# A helical minibinder against a Phreatobacter DUF6894 protein

The target, a DUF6894 domain-containing protein from Phreatobacter: MASYLFDLDEDGSSLPAEQSLDFPTSQAACSEAVRALSEMMAETLLSNGHSRYLCITVRNGVGAAIFRASLKYDAQTLCSGTRPEPE

The starting minibinder, 69 residues long: MMFELLIEAIELLEEAEEGGDKAEIAARALRLSLRMKRAFRRSSKSEEDKKIYERFMKIFQRILKILRQ

This is the structural model for those sequences.
């Protein structure tokens, strides 16, 4: 068991950890950070959110960053180039 | 969204009080806390939003207390 801190960054807006949580290993803490990241990006995309960048930084009990994971969503409509004429 | 997260936190607290698996509860508490912090950041911060956030934070602290016993 060790304590870990989880900082969130969304589009450059920081939400630093206020409380630590205990996990058996650093691998367990990092795995849960990835799971949280995935869930939060899905919520963004399903709710018509405009967030394009999410990052979670995991810090150990002395405050040192040990892991960082991020997701970036990019989408654009493509209307250039040759396309078949429907009629 | 904030109200739904509050309900999930209440259910998680009930599981913690009933002696549920602390590792699983910690994992769920992490995910709820991050989702709520983002939801509140994005909110209009009406008086209702602030009340929901305050209730969530009280429940979250109770969960942490059980996990640390």
């Amino acid at each position: 068991m060790a304590s870990y801190l989880f900082d969130l960054d969304e589009d450059g807006s920081s939400l630093p950890a206020e409380q630590s949580l205990d996990f058996p290993t650093s691998q367990a803490a990092c795995s849960e950070a990835v799971r949280a990241l995935s869930e939060m990006m899905a919520e963004t995309l399903l709710s018509n959110g405009h967030s394009r960048y999410l990052c979670i930084t995991v810090r150990n009990g002395v405050g040192a960053a040990i892991f960082r994971a991020s997701l970036k969503y990019d989408a654009q409509t493509l209307c250039s180039g040759t396309r078949p004429e429907p009629e | 969204m904030m109200f739904e997260l509050l309900i999930e936190a209440i259910e998680l607290l009930e599981e913690a009080e009933e002696g549920g698996d602390k590792a699983e509860i910690a994992a769920r508490a992490l995910r709820l806390s991050l989702r709520m912090k983002r939801a509140f950041r994005r909110s209009s911060k009406s008086e209702e939003d602030k009340k929901i956030y305050e209730r969530f934070m009280k429940i979250f602290q109770r969960i942490l207390k059980i996990l640390r016993q």

The site combined a target helix bearing acidic E32, E39 and E43 and nonpolar M40 with strands and loops contributing F6, L8, E10 and the stretch from S13 to P24. The binder lay against it with its second helix and part of its third. All structures here were computed, and every effect reflects a model's rating of the predicted interface, not a measurement.

## The second helix against the target's helix and strands

Step 1 changed R to W at position 38, R to V at 41 and Q to H at 61, and underperformed the starting design in silico. Binder R38 had formed salt bridges with target E10 and E43 and hydrogen bonds to T44 and the M40 backbone. Tryptophan offered only packing, which probably suited this acidic spot less. Valine also lost a bond to the target's S14 backbone, although histidine gained one to Q19.

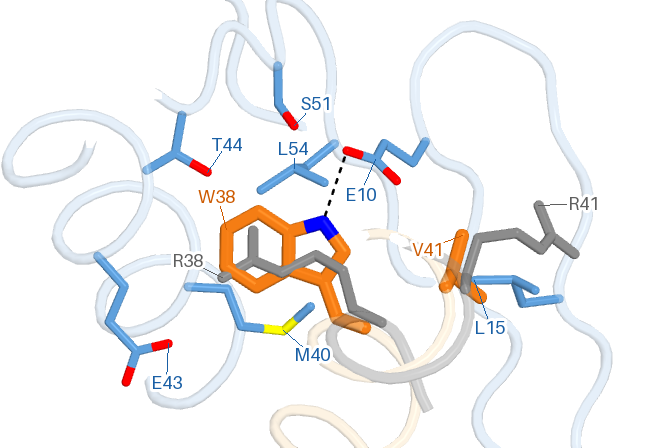
R to W at 38 and R to V at 41 near target E10, L15 and E43, with old side chains gray, new ones orange and target residues blue. In every panel, a dashed line is a polar contact in that particular model; the discussion ignores those that don't recur across predictions.

Step 2, A to I at position 26 with A to G at 27, increased predicted affinity and became the baseline. Isoleucine settled against target L21 and F23, which alanine had only grazed, while glycine largely withdrew from target E32. Better nonpolar coverage is a plausible reason, but the mutations were not separated.

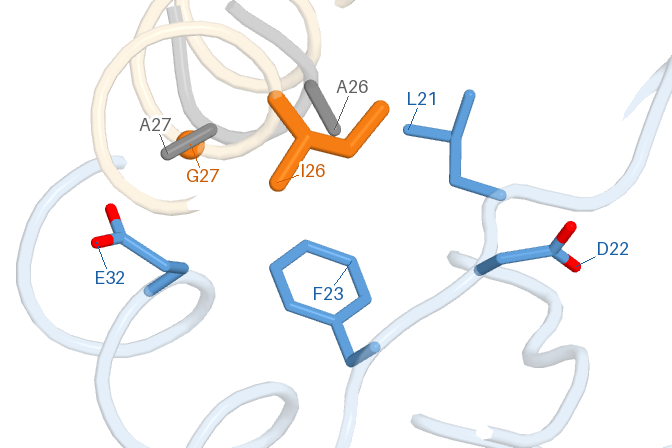
A to I at 26 and A to G at 27, with target L21, F23 and E32.

Step 3 paired L to F at position 34 with R to K at 38, and the modelled interface deteriorated sharply. Phenylalanine reached target F6, L8 and I56. Lysine kept the salt bridge to target E10 but lost E43, T44 and M40, suggesting that charge alone could not replace arginine's branched, hydrogen-bonding tip.

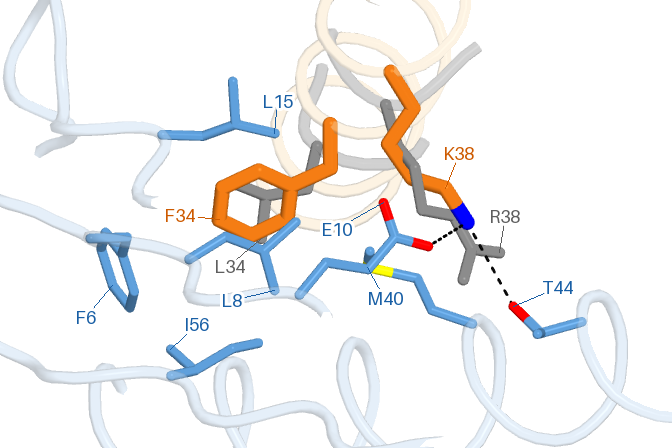
L to F at 34 and R to K at 38, among target F6, E10, M40 and T44.

In step 4, I to A at position 26 and R to S at 41 left predicted affinity about level, so the baseline stayed. Alanine lost target L21, and serine gave up hydrogen bonds to target S13 and S14. Neither set of contacts seemed essential, which cautions against crediting isoleucine alone for step 2.

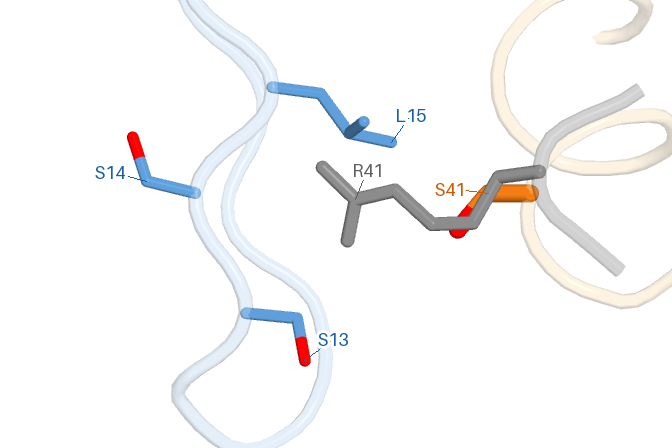
R to S at 41, beside target S13, S14 and L15.

With I to R at position 26 and R to L at 41, step 5 underperformed in silico. The new arginine bonded to the target's D22 backbone but left L21, and leucine only rested against target S13. A charge beside the target's nonpolar F23 may have been unwelcome, though leucine could also have been responsible.

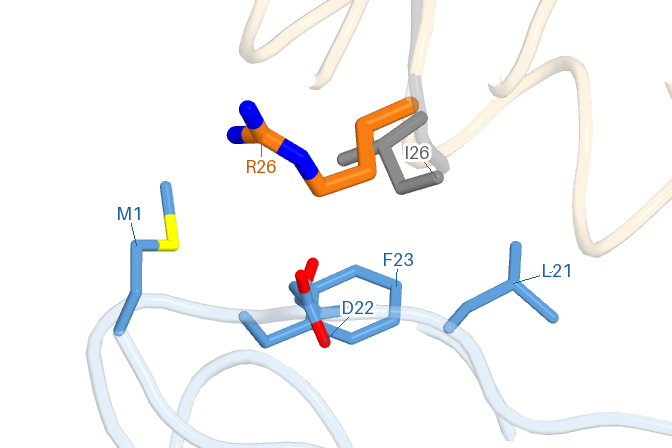
I to R at 26, with target M1, L21, D22 and F23.

Step 6 introduced R to H at position 35 and R to Q at 41, with little change in the modelled interface, and was not kept. Histidine exchanged a salt bridge to target E43 for a hydrogen bond to E39 and packing on M40, perhaps an even trade. Glutamine retained only target L15.

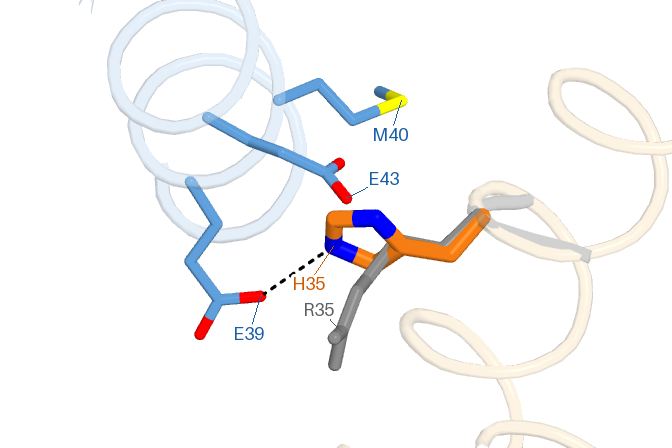
R to H at 35, facing target E39, M40 and E43.

## The flanking helices and the interface rim

Predicted affinity decreased steeply in step 7, which made R to M at position 42 and F to I at 60. Methionine lost the salt bridge to target E10, and isoleucine scarcely reached Q19, where phenylalanine had covered both Q19 and L21. Either loss could have mattered.

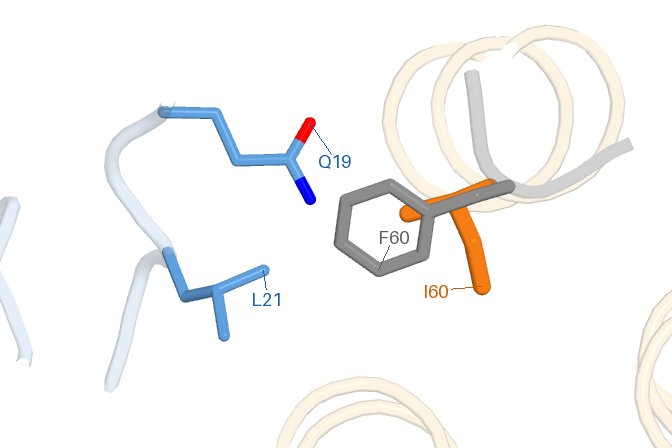
F to I at 60, opposite target Q19 and L21.

Step 8, I to E at position 10 and S to N at 33, outperformed the baseline in silico and replaced it. Neither position touched the target consistently before or after, so the contacts do not explain the gain.

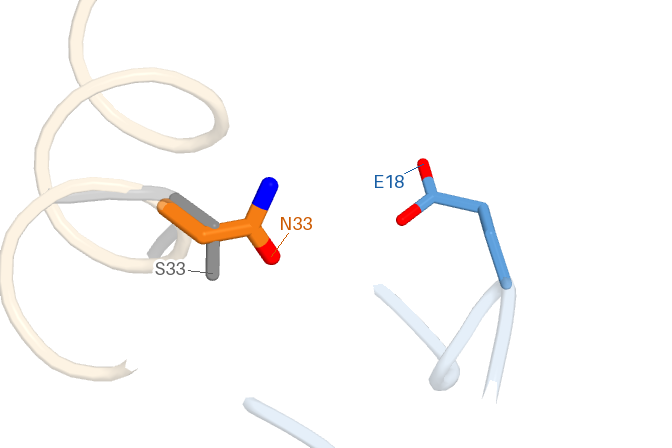
S to N at 33, with target E18.

Step 9 combined R to H at position 35 with F to N at 60, and the modelled interface deteriorated badly. Histidine again bonded to target E39 in place of arginine's salt bridges, while asparagine slipped off target Q19. Since histidine had been tolerated in step 6, albeit in another background, suspicion fell on losing the aromatic ring.

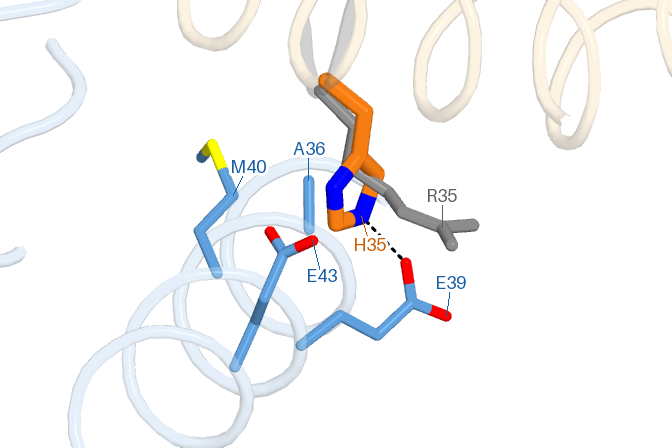
R to H at 35, near target A36, E39, M40 and E43.

## The hydrophobic patch and the acidic cluster

For step 10, L to A at position 30 and R to S at 41, predicted affinity held roughly steady and the baseline remained. Alanine surrendered most of leucine's packing on target F6, L21, F23 and E32, and serine again kept just L15. Binder L34 picked up target F6, possibly compensating.

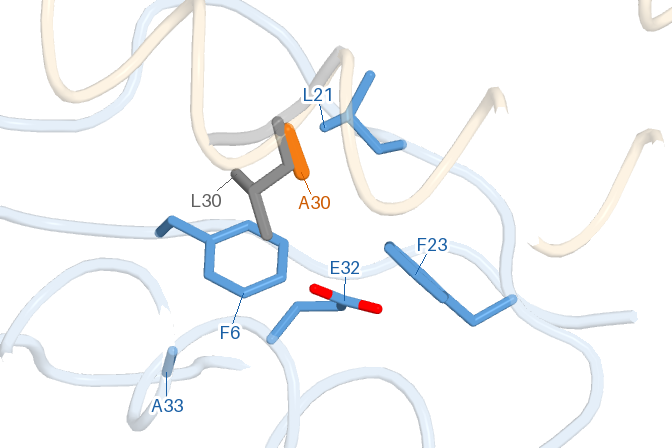
L to A at 30, over target F6, L21, F23 and E32.

Step 11 made R to Y at position 38 and R to K at 68, and predicted affinity decreased. Tyrosine packed against target L8, E10, M40 and L54 but, like tryptophan, reproduced none of arginine's polar bonds. That was the likelier cause, as binder R68 had merely brushed the target.

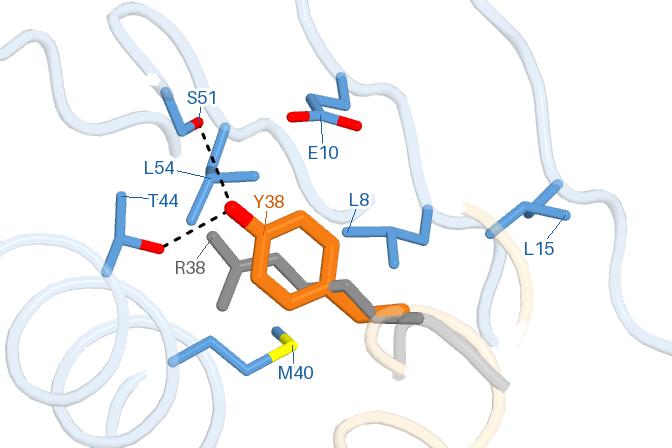
R to Y at 38, among target L8, E10, M40, T44 and L54.

Step 12 brought I to V at position 26, K to A at 37 and L to F at 64, and underperformed by a wide margin in silico. Valine and phenylalanine kept their predecessors' target partners, whereas alanine lost the hydrogen bond to the target's P16 backbone. That loss, or extra bulk against target L21, may have contributed.

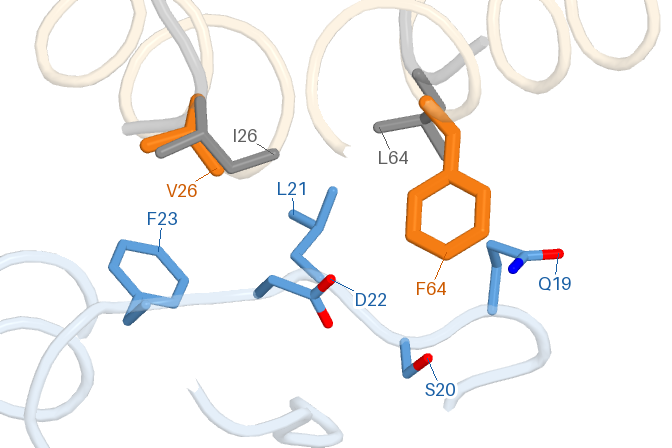
I to V at 26 and L to F at 64, along target Q19 to F23.

The modelled interface deteriorated in step 13, with R to A at position 35 and R to I at 41. Alanine abandoned the salt bridges to target E39 and E43 without histidine's substitute hydrogen bond. Isoleucine kept only target L15, putting a nonpolar group near polar S13 and S14. The blame could not be divided.

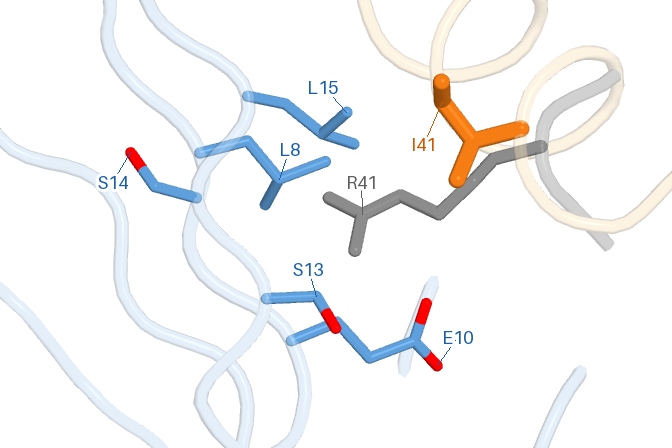
R to I at 41, beside target S13, S14 and L15.

## The binder's tail and the faces of its second and third helices

Step 14 changed A to D at position 23, K to E at 51 and R to N at 68; predicted affinity increased, giving a new baseline. Aspartate only skimmed target P24, and the other two made no lasting contact. Binder Q69, however, gained a hydrogen bond to the target's D22 backbone, so the benefit may have been indirect.

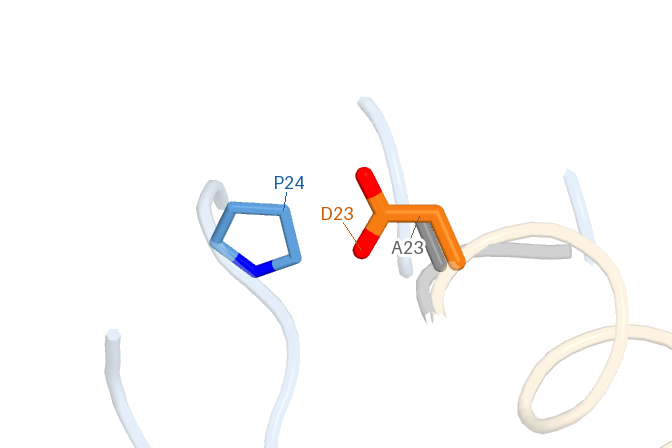
A to D at 23, next to target P24.

Step 15, L to F at position 34 with R to M at 41, made the modelled interface deteriorate severely. Methionine lost the hydrogen bonds to target S13 and S14. Phenylalanine added target L8, A36 and I56, but binder L30, R35 and R38 each lost a contact. Together with step 3, this suggested that the ring crowded the interface.

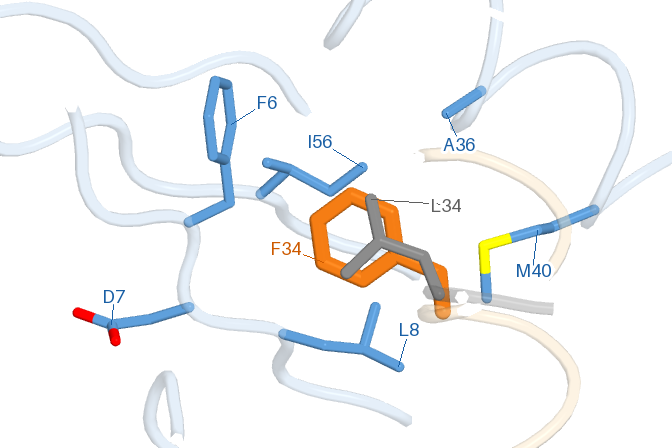
L to F at 34, among target F6, L8, A36, M40 and I56.

In step 16, R to F at position 28 and L to M at 30 performed about as well as the baseline in silico and were not adopted. Position 28 stayed clear of the target. Methionine kept target F6, L21 and E32 while losing F23, consistent with a forgiving position.

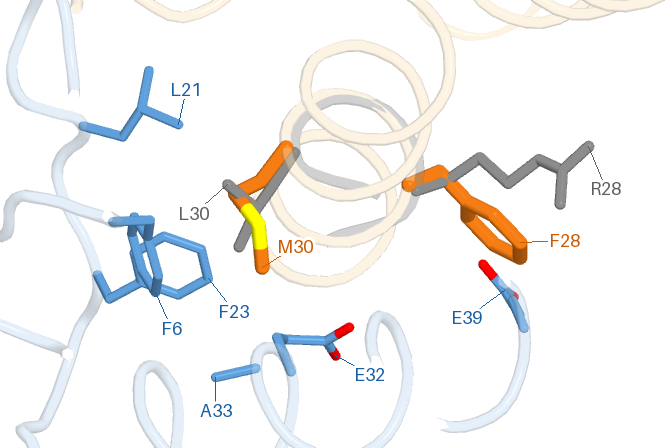
L to M at 30 and R to F at 28, with target F6, L21, F23 and E32.

Step 17 made Q to L at position 61 and L to D at 64, and predicted affinity decreased greatly. Leucine could not keep glutamine's hydrogen bond to target Q19, and aspartate pulled away from nonpolar target L21. Binder Q69 also lost its bond to target D22. Both new side chains seemed mismatched to their partners.

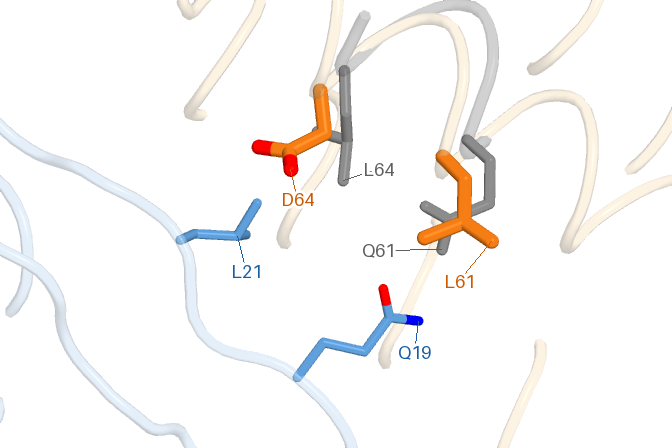
Q to L at 61 and L to D at 64, opposite target Q19 and L21.

## The whole interface

The best design carried the mutations of steps 2, 8 and 14. It far outperformed the start in silico, with a confidently predicted interface.

Its sequence: MMFELLIEAEELLEEAEEGGDKDEIIGRALRLNLRMKRAFRRSSKSEEDKEIYERFMKIFQRILKILNQ

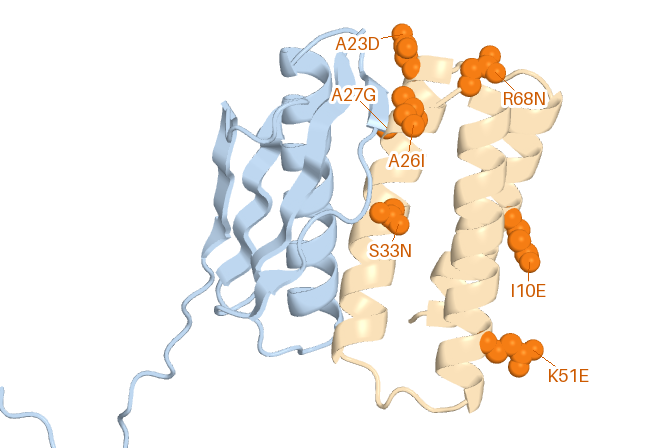
The final complex, with the target pale blue, the binder pale orange and side chains that differ from the start as orange spheres.

The predictions favored a basic second helix facing the target's glutamates. Arginine at binder position 38, bridging target E10 and E43, had the best support, since every design with lysine or an aromatic there fared worse. Binder R42 and the untested R31 supplied further salt bridges, and K37 held the target's P16 backbone. Position 35 appeared to accept arginine or histidine. Polar residues were tolerated at 41, while nonpolar ones appeared only in poorer designs.

Against the target's nonpolar patch, the models favored leucine at binder positions 34 and 64, with more latitude at 26 and 30. On the third helix they favored keeping F60, along with Q61 to bond with target Q19. Although mutations always came in groups, the predictions argued against extra bulk at 34, charge beside target L21 and F23, and giving up the polar network at 38 for more packing.